Antibody Fv design against an archaeal methylated-DNA--[protein]-cysteine S-methyltransferase

The binder covers a strongly acidic surface of this DNA repair enzyme, where the end of a helix and several neighboring loops present carboxylates interspersed with prolines and lysines.

Target sequence: MNKYPGDNCNTMMDKSEVKTEEDIRRFLADRTEFEKDVYLATYRIPEGKVSTYGRIAKKIGRPNAYRAVGNTLHKNPLHPVVPCHRVVKNDGSFGGDEKRAAERRKQVEDEDVPISNGKVQLCDDILWPSDE

Starting Fv: VH: QLQLQESGPGLVKPSETLTLTCTVSGGSISSSSYKWVWIRQPPGKGLEWIGHIRYLGYTDYNPSLKSRVTVSVDTSKNQFSLKLNSVAATDTALYYCARRESPSSDSLRVIWGQGTLVTVSS VL: QSALTQPASVSGSPGQSITISCTGTSSNRLWAETASWYQQHPGKAPELMIYKVNKRPSGVSDRFSGSKSGNTASLTISGLQAEDEADYYCSSRDPKRGYVFGGGTKLTVL

Computed backbone of the complex, before any changes:
Amino acid sequence: MNKYPGDNCNTMMDKSEVKTEEDIRRFLADRTEFEKDVYLATYRIPEGKVSTYGRIAKKIGRPNAYRAVGNTLHKNPLHPVVPCHRVVKNDGSFGGDEKRAAERRKQVEDEDVPISNGKVQLCDDILWPSDE
Amino acid sequence: QLQLQESGPGLVKPSETLTLTCTVSGGSISSSSYKWVWIRQPPGKGLEWIGHIRYLGYTDYNPSLKSRVTVSVDTSKNQFSLKLNSVAATDTALYYCARRESPSSDSLRVIWGQGTLVTVSS
Amino acid sequence: QSALTQPASVSGSPGQSITISCTGTSSNRLWAETASWYQQHPGKAPELMIYKVNKRPSGVSDRFSGSKSGNTASLTISGLQAEDEADYYCSSRDPKRGYVFGGGTKLTVL
């Protein structure tokens, strides 16, 4: 399905030009609304904080869609601008195979997030969004 | 061997903009493993983190300064810079640039510049 | 008003052990999990001595050790030497304030 004028005319922005929320929206113009919501919510996670697949699902109004959030983040075309490494499981462990999990753990640790026994030490102060 | 050198004015008038540059030699500023940090120390007082920039241009700033501060990188000159708007006497300090290695490395190191004193005075 | 509280000064004699405390002033208890310690001699830039609570960078003497208990991180210097006389700063990430330093502790070696 062609979203641009003319069937053979595509407007593509270069990945290296994506820096802001508006850039993300333009780069992802052809993605589903669910996918865009996941990537934008993930973009908003501040450095030094983390979220969970369930919290992202809740934030975007799809509280039962945590598996689909995981699948969407697995296909993230904009790492690290969209910081999917900041999204962890409910127990603080990292998703994906052993190699990908280790890479994301390193990235989160580099942001001075507390990690013990390979898991993020979750608490309200580092969880995003805050869950009062 | 990696060295960092601060440069910029030693005297700035109140309400003006302070611009400092840190020149990196003996290493590349483009590495994904590092944070490029600005820290200041008012005379006779403690250390205050101003902000940092890391790979792909991601910045983080001290919230008390965030409205006035910008940190940027010029990869072609192997430099990173601090811009602090609307300075006041309370911005008088020794300003350091630093490179902080990732805590995930086997041994974290912090490499500091010598520091440059900036006085804000009319 | 630092987010991290340190004693203004501590003192010890050569050969003794001393401990410098660093306590968070907010309810954030996780700051201590990422605690770091810096040594600063007069006229010099700070030097990292301890990171991630208890890890030493390469080249730092094993006389320096770190620990935590609750909302307090501690730096312990054993076998105190004259060259240890300096200012010591704790540092950590605070979720609300970003990276913060304690107010500093002057260590005097008597």

Numbering is sequential along each chain and follows no antibody convention. Nothing here has been measured: all structures and binding outcomes are predictions.

In the starting model, heavy-chain K35, H52 and R54 gather around target E47, while the heavy-chain CDR3 meets target D110 and D112. The light chain also reaches target E47 and D112, and covers target P114, Q121, C123 and D125. This Fv is the initial working design, and each variant is compared with the working design from which it is made.

1. Heavy-chain R54->Y with light-chain Y99->R comes out behind in the prediction. In the working design, heavy-chain R54 forms salt bridges with target E47 and E111, and light-chain Y99 lies against target D112 and hydrogen-bonds to it. The variant has no reliable pose, so its contacts are unknown, and neither mutation can be blamed alone. Both are dropped.

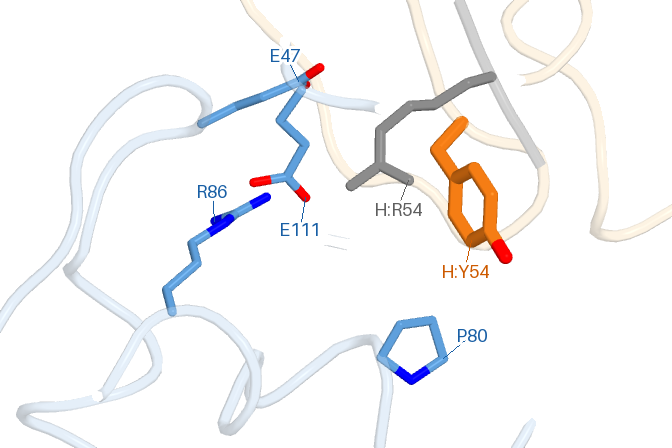
Heavy-chain R54->Y near target E47, P80, R86 and E111, with the old side chain gray, the new one orange and target residues blue. In every panel, a dashed line is a polar contact in that particular model; the text counts only contacts that most of the models share.

2. Light-chain S27->H with light-chain P95->H leaves predicted binding about unchanged. Position 27 goes from no steady contact to grazing target D125, and H95 rests against that aspartate as the proline does. The histidines appear to add little, and neither is kept.

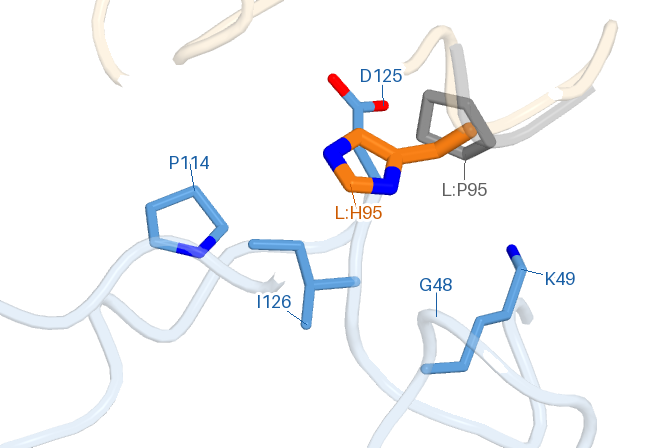
Light-chain P95->H among target G48, K49, P114, D125 and I126.

3. Heavy-chain Y55->V is predicted to be tolerated, without gain. The tyrosine only brushes target P80, and valine makes no steady contact. Elsewhere, heavy-chain R54 loses its packing against target E47 and its salt bridge to target E111, and light-chain L30 leaves target Q121, all at no evident cost. Tyrosine stays.

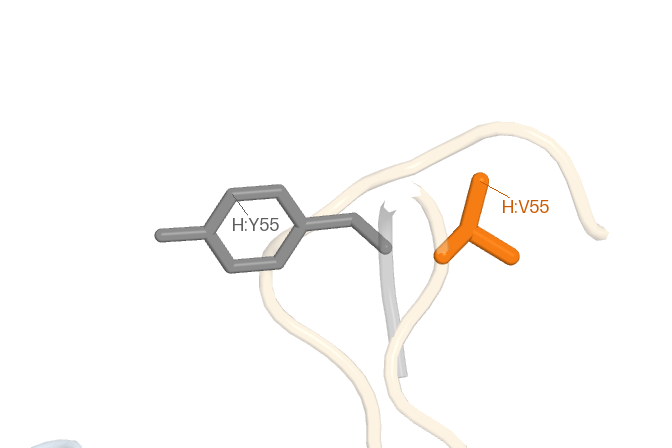
Heavy-chain Y55->V, with the old binder laid onto the new pose and no target residue close enough to draw.

4. With light-chain L30->N, computed binding holds level. Leucine lies across target P114, Q121 and C123; asparagine keeps the P114 contact and hydrogen-bonds to the Q121 backbone. Heavy-chain S104 also loses its backbone hydrogen bond to target D110. The new polar contact may offset the lost packing, but the mutation is not carried forward.

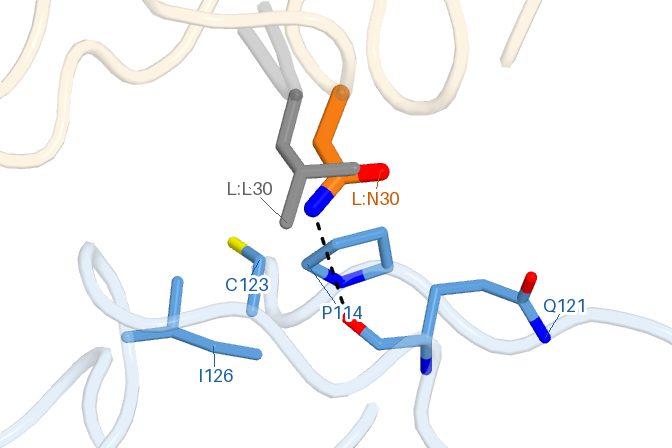
Light-chain L30->N beside target P114, Q121, C123 and I126.

5. Light-chain N28->I is paired with light-chain Y99->I, and predicted affinity falls. Beforehand, N28 only skims target D125, whereas Y99 hydrogen-bonds to target D112. The variant cannot be placed with confidence. Isoleucine has no hydroxyl to offer a carboxylate, so position 99 is the likelier cause, though it is not tested alone. The pair is set aside.

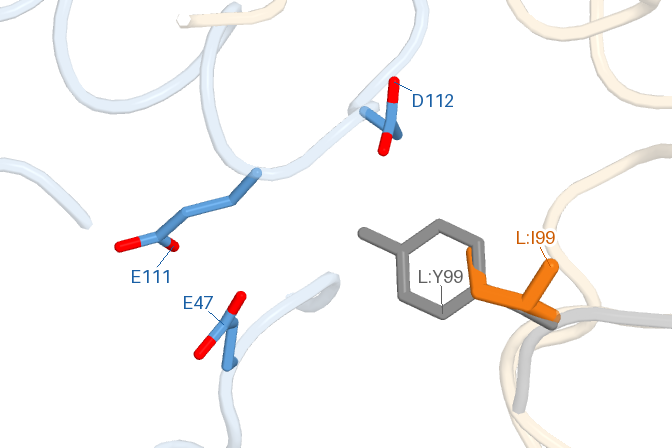
Light-chain Y99->I near target E47, E111 and D112, with the variant laid onto the earlier design's pose.

6. Light-chain P95->N makes little difference to predicted binding. Asparagine sits against target D125, as proline and histidine do, which suggests that this contact does not depend on the proline ring. The working design keeps proline.

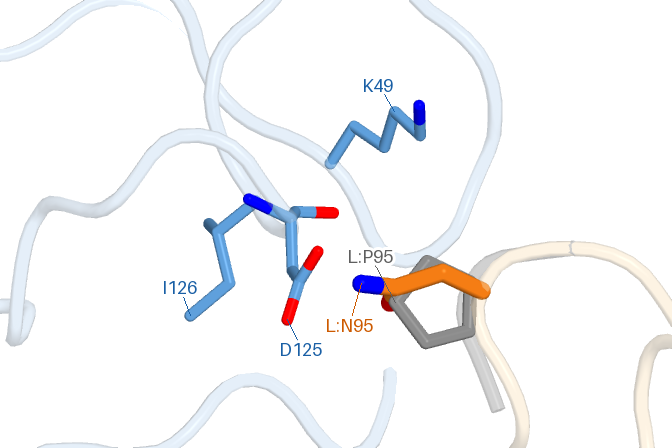
Light-chain P95->N next to target K49, D125 and I126.

7. Heavy-chain Y55->R comes out about even in the prediction. Like tyrosine, arginine makes only glancing contact with target P80, and it finds no salt bridge. Even on an acidic target, extra positive charge seems to bring little without a partner. The mutation is not adopted.

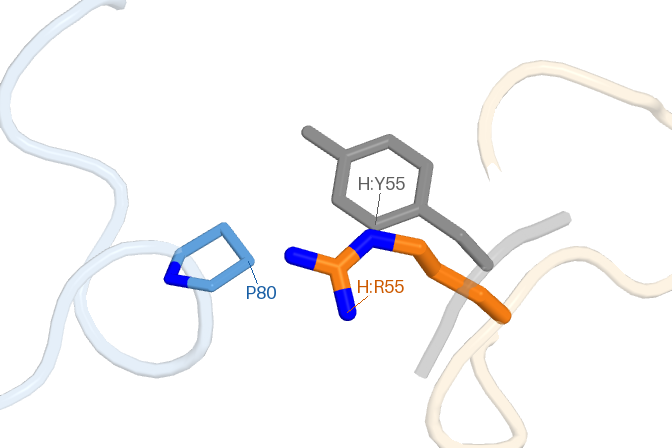
Heavy-chain Y55->R beside target P80.

8. Heavy-chain R54->Y with light-chain T34->V comes out ahead in the prediction. Arginine pairs with target E47 and E111 but sits close to the like charge of target R86; tyrosine hydrogen-bonds to E47 without that repulsion. Valine replaces the threonine hydroxyl with a methyl group and touches target D112 as well as P114. Heavy-chain D60 and light-chain R93 now pack against target E47, and R93 gains a salt bridge to it. Heavy-chain K35 loses its salt bridge to target D112, and heavy-chain S104 its backbone hydrogen bond to target D110. Relieved repulsion and added packing may both contribute, and the result points to light-chain Y99->R as the likely problem in variant 1. Both mutations enter the working design.

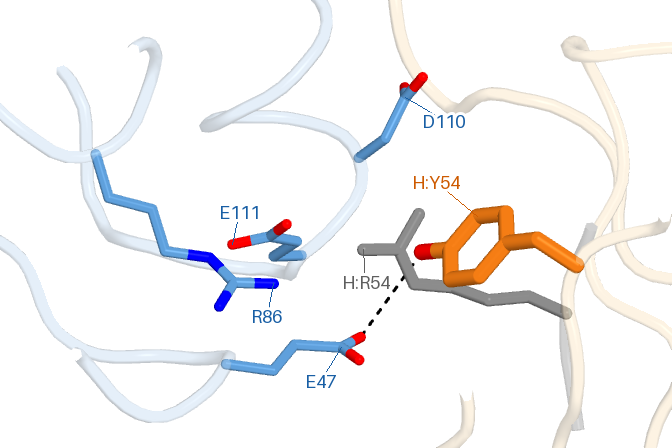
Heavy-chain R54->Y among target E47, R86, D110 and E111.

9. With heavy-chain D60->E and heavy-chain S102->K, computed binding goes down. Glutamate remains near the like charge of target E47 but no longer packs against it, and lysine merely leans on target D110, where serine makes a hydrogen bond. Heavy-chain S104 regains its backbone bond to target D110, but heavy-chain K35 loses its bond to that residue's backbone, and light-chain R93 loses its salt bridge to target E47. The longer side chains may upset a closely fitted polar network. Neither is retained.

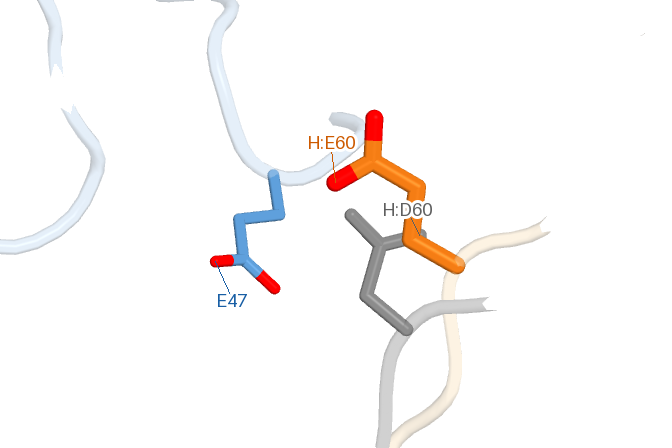
Heavy-chain D60->E next to target E47.

10. Heavy-chain P103->I with light-chain L30->A is predicted to be severely damaging. In the working design, the proline rests on target D110 and the leucine on target Q121 and C123. No dependable pose emerges for the variant. Replacing proline may loosen the heavy-chain CDR3, and alanine offers less surface for packing, but these effects cannot be separated. Both mutations are discarded.

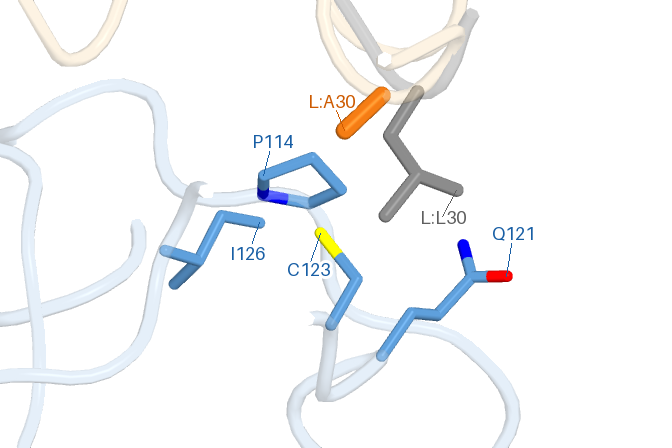
Light-chain L30->A near target P114, Q121, C123 and I126, with the variant laid onto the earlier design's pose.

11. Heavy-chain D60->Q is combined with light-chain V34->P, and predicted affinity falls sharply. Before the change, D60 lies against target E47, and V34 against target D112 and P114; afterward the pose is too uncertain to read. Glutamine would remove a charge repulsion, while proline could distort the light-chain CDR1 backbone. That makes proline the more plausible culprit, though an unproven one. The working design stands.

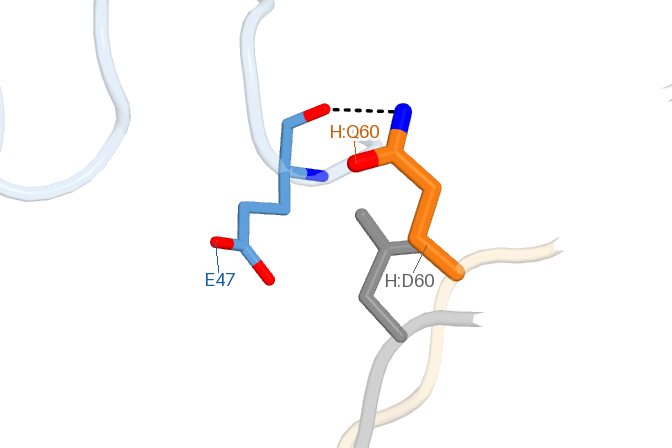
Heavy-chain D60->Q beside target E47.

12. After heavy-chain Y54->K, predicted binding is reduced. Lysine replaces the tyrosine's hydrogen bond to target E47 with salt bridges to target E47 and E111, and brings a positive charge back near target R86. This single mutation recreates the arginine pattern and suggests that the salt bridges do not repay the cost of placing a cation here. Tyrosine remains.

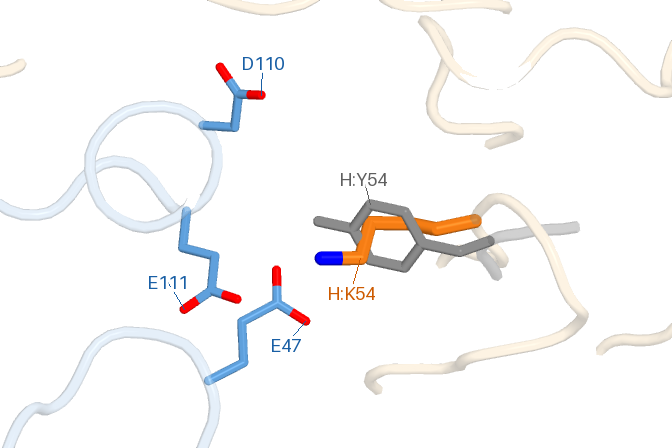
Heavy-chain Y54->K near target E47, D110 and E111.

13. Light-chain R93->Y with light-chain P95->Q comes out far behind in the prediction. R93 holds target E47 through a salt bridge and a bond to its backbone, and also lies along target G48 and D112; P95 meets target D125. The variant yields no trustworthy pose. Since position 95 accepts histidine and asparagine, losing the arginine is the likelier cause. Neither mutation goes forward.

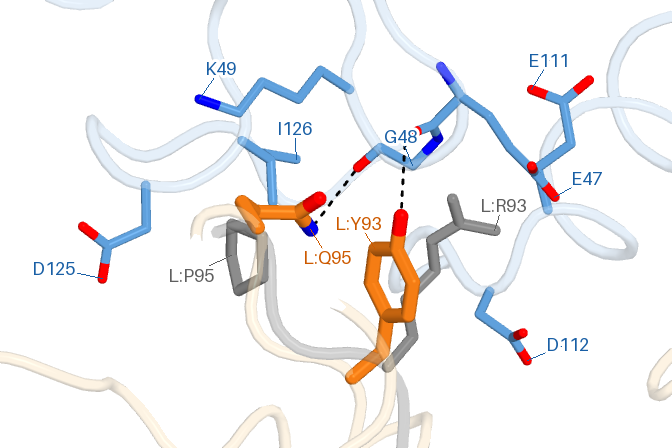
Light-chain R93->Y and P95->Q with target E47, G48, K49, E111, D112, D125 and I126.

14. With light-chain S27->N, predicted binding is essentially unchanged. Serine grazes target D125 in the working design, while asparagine has no steady contact. Elsewhere, heavy-chain Y54 gains packing against target E47. Position 27 looks peripheral, as it does with histidine, and serine stays.

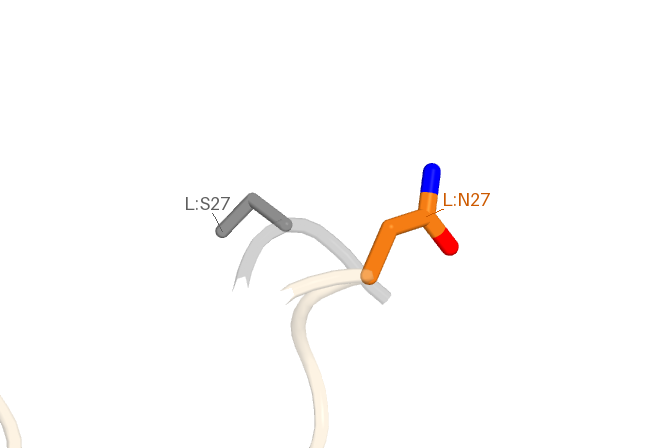
Light-chain S27->N, with no target residue near enough to draw.

15. Heavy-chain R100->K is predicted to be tolerated, with no advantage. Lysine preserves the salt bridge to target D112, so charge appears to matter more here than the shape of the group carrying it. Heavy-chain Y54 gains packing against target E47, and light-chain P95 against target I126. The working design keeps arginine.

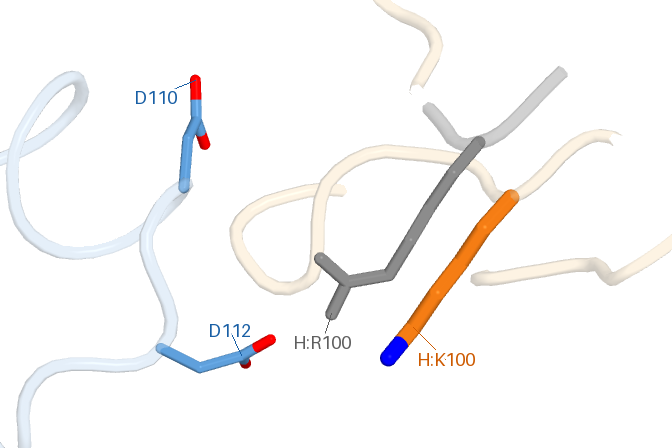
Heavy-chain R100->K facing target D110 and D112.

16. For heavy-chain Y54->L with light-chain N28->H, computed binding goes down. Leucine scarcely reaches target E47 and cannot reproduce the tyrosine's hydrogen bond, while histidine gives up the asparagine's faint contact with target D125. Heavy-chain Y58 also loses its packing against target P80. The missing hydroxyl is a plausible cause, although position 28 may contribute. Both mutations are dropped.

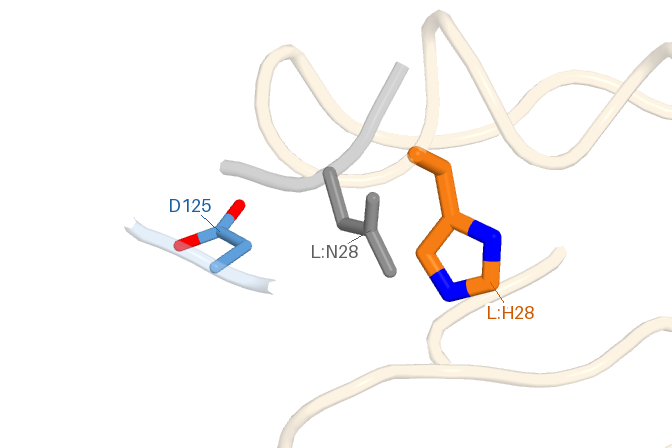
Light-chain N28->H near target D125.

17. With heavy-chain Y58->N, predicted affinity rises. Tyrosine rests against target P80 and asparagine makes no steady contact, so the local contacts do not explain the gain. Elsewhere, heavy-chain K35 recovers its salt bridge to target D112, heavy-chain Y54 packs against target E47, and light-chain N28 hydrogen-bonds to target D125. Removing the bulky ring may let the Fv settle more favorably. The mutation joins the working design.

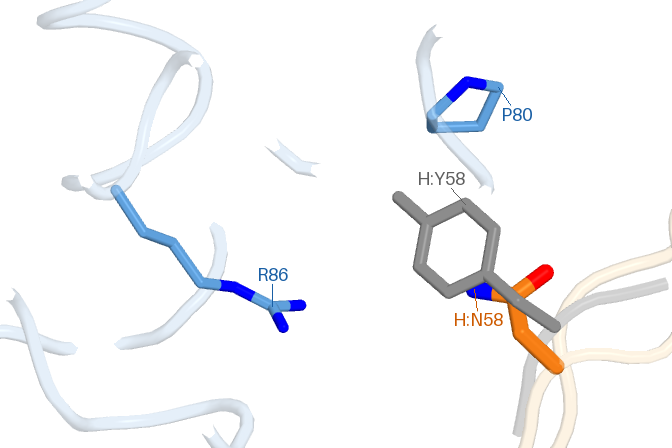
Heavy-chain Y58->N near target P80 and R86.

The best design overall is variant 17, which carries heavy-chain R54->Y, heavy-chain Y58->N and light-chain T34->V. It comes out far ahead of the starting Fv in the prediction, with moderate confidence in the modelled interface.

Final Fv: VH: QLQLQESGPGLVKPSETLTLTCTVSGGSISSSSYKWVWIRQPPGKGLEWIGHIYYLGNTDYNPSLKSRVTVSVDTSKNQFSLKLNSVAATDTALYYCARRESPSSDSLRVIWGQGTLVTVSS VL: QSALTQPASVSGSPGQSITISCTGTSSNRLWAEVASWYQQHPGKAPELMIYKVNKRPSGVSDRFSGSKSGNTASLTISGLQAEDEADYYCSSRDPKRGYVFGGGTKLTVL

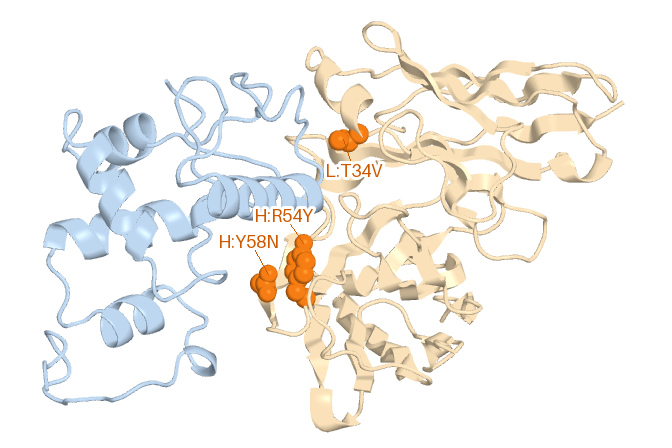
The whole final complex, with the target pale blue, the binder pale orange and side chains that differ from the start as orange spheres.

The predictions favor a binder that surrounds target E47, D110 and D112 with well-placed cations and hydrogen-bond donors. Heavy-chain K35 and H52 and light-chain R93 engage E47. Heavy-chain K35, arginine or lysine at heavy-chain 100, and light-chain Y99 hold D112. The small hydroxyl side chains of heavy-chain S102 and S104, flanking P103, suit D110, and light-chain K52 pairs with nearby target E109. Most of these preferences rest on modelled contacts or paired mutations rather than isolated tests.

At heavy-chain 54, close to target R86, the predictions favor tyrosine, a neutral donor, over a cation. At heavy-chain 58 they prefer asparagine to tyrosine, even though a contact is lost. Light-chain L30 and V34 supply packing, with asparagine also accepted at 30. Heavy-chain 55 and light-chain 27 and 95 tolerate substitution but show no gain.

The changes to avoid, on this computed evidence, are a positive charge at heavy-chain 54 and, less certainly, replacing light-chain R93 or Y99, lengthening heavy-chain 60 and 102 together, removing heavy-chain P103 while trimming light-chain L30, or putting proline at light-chain 34. Acidic as this surface is, the placement of a positive charge appears to matter more than the amount.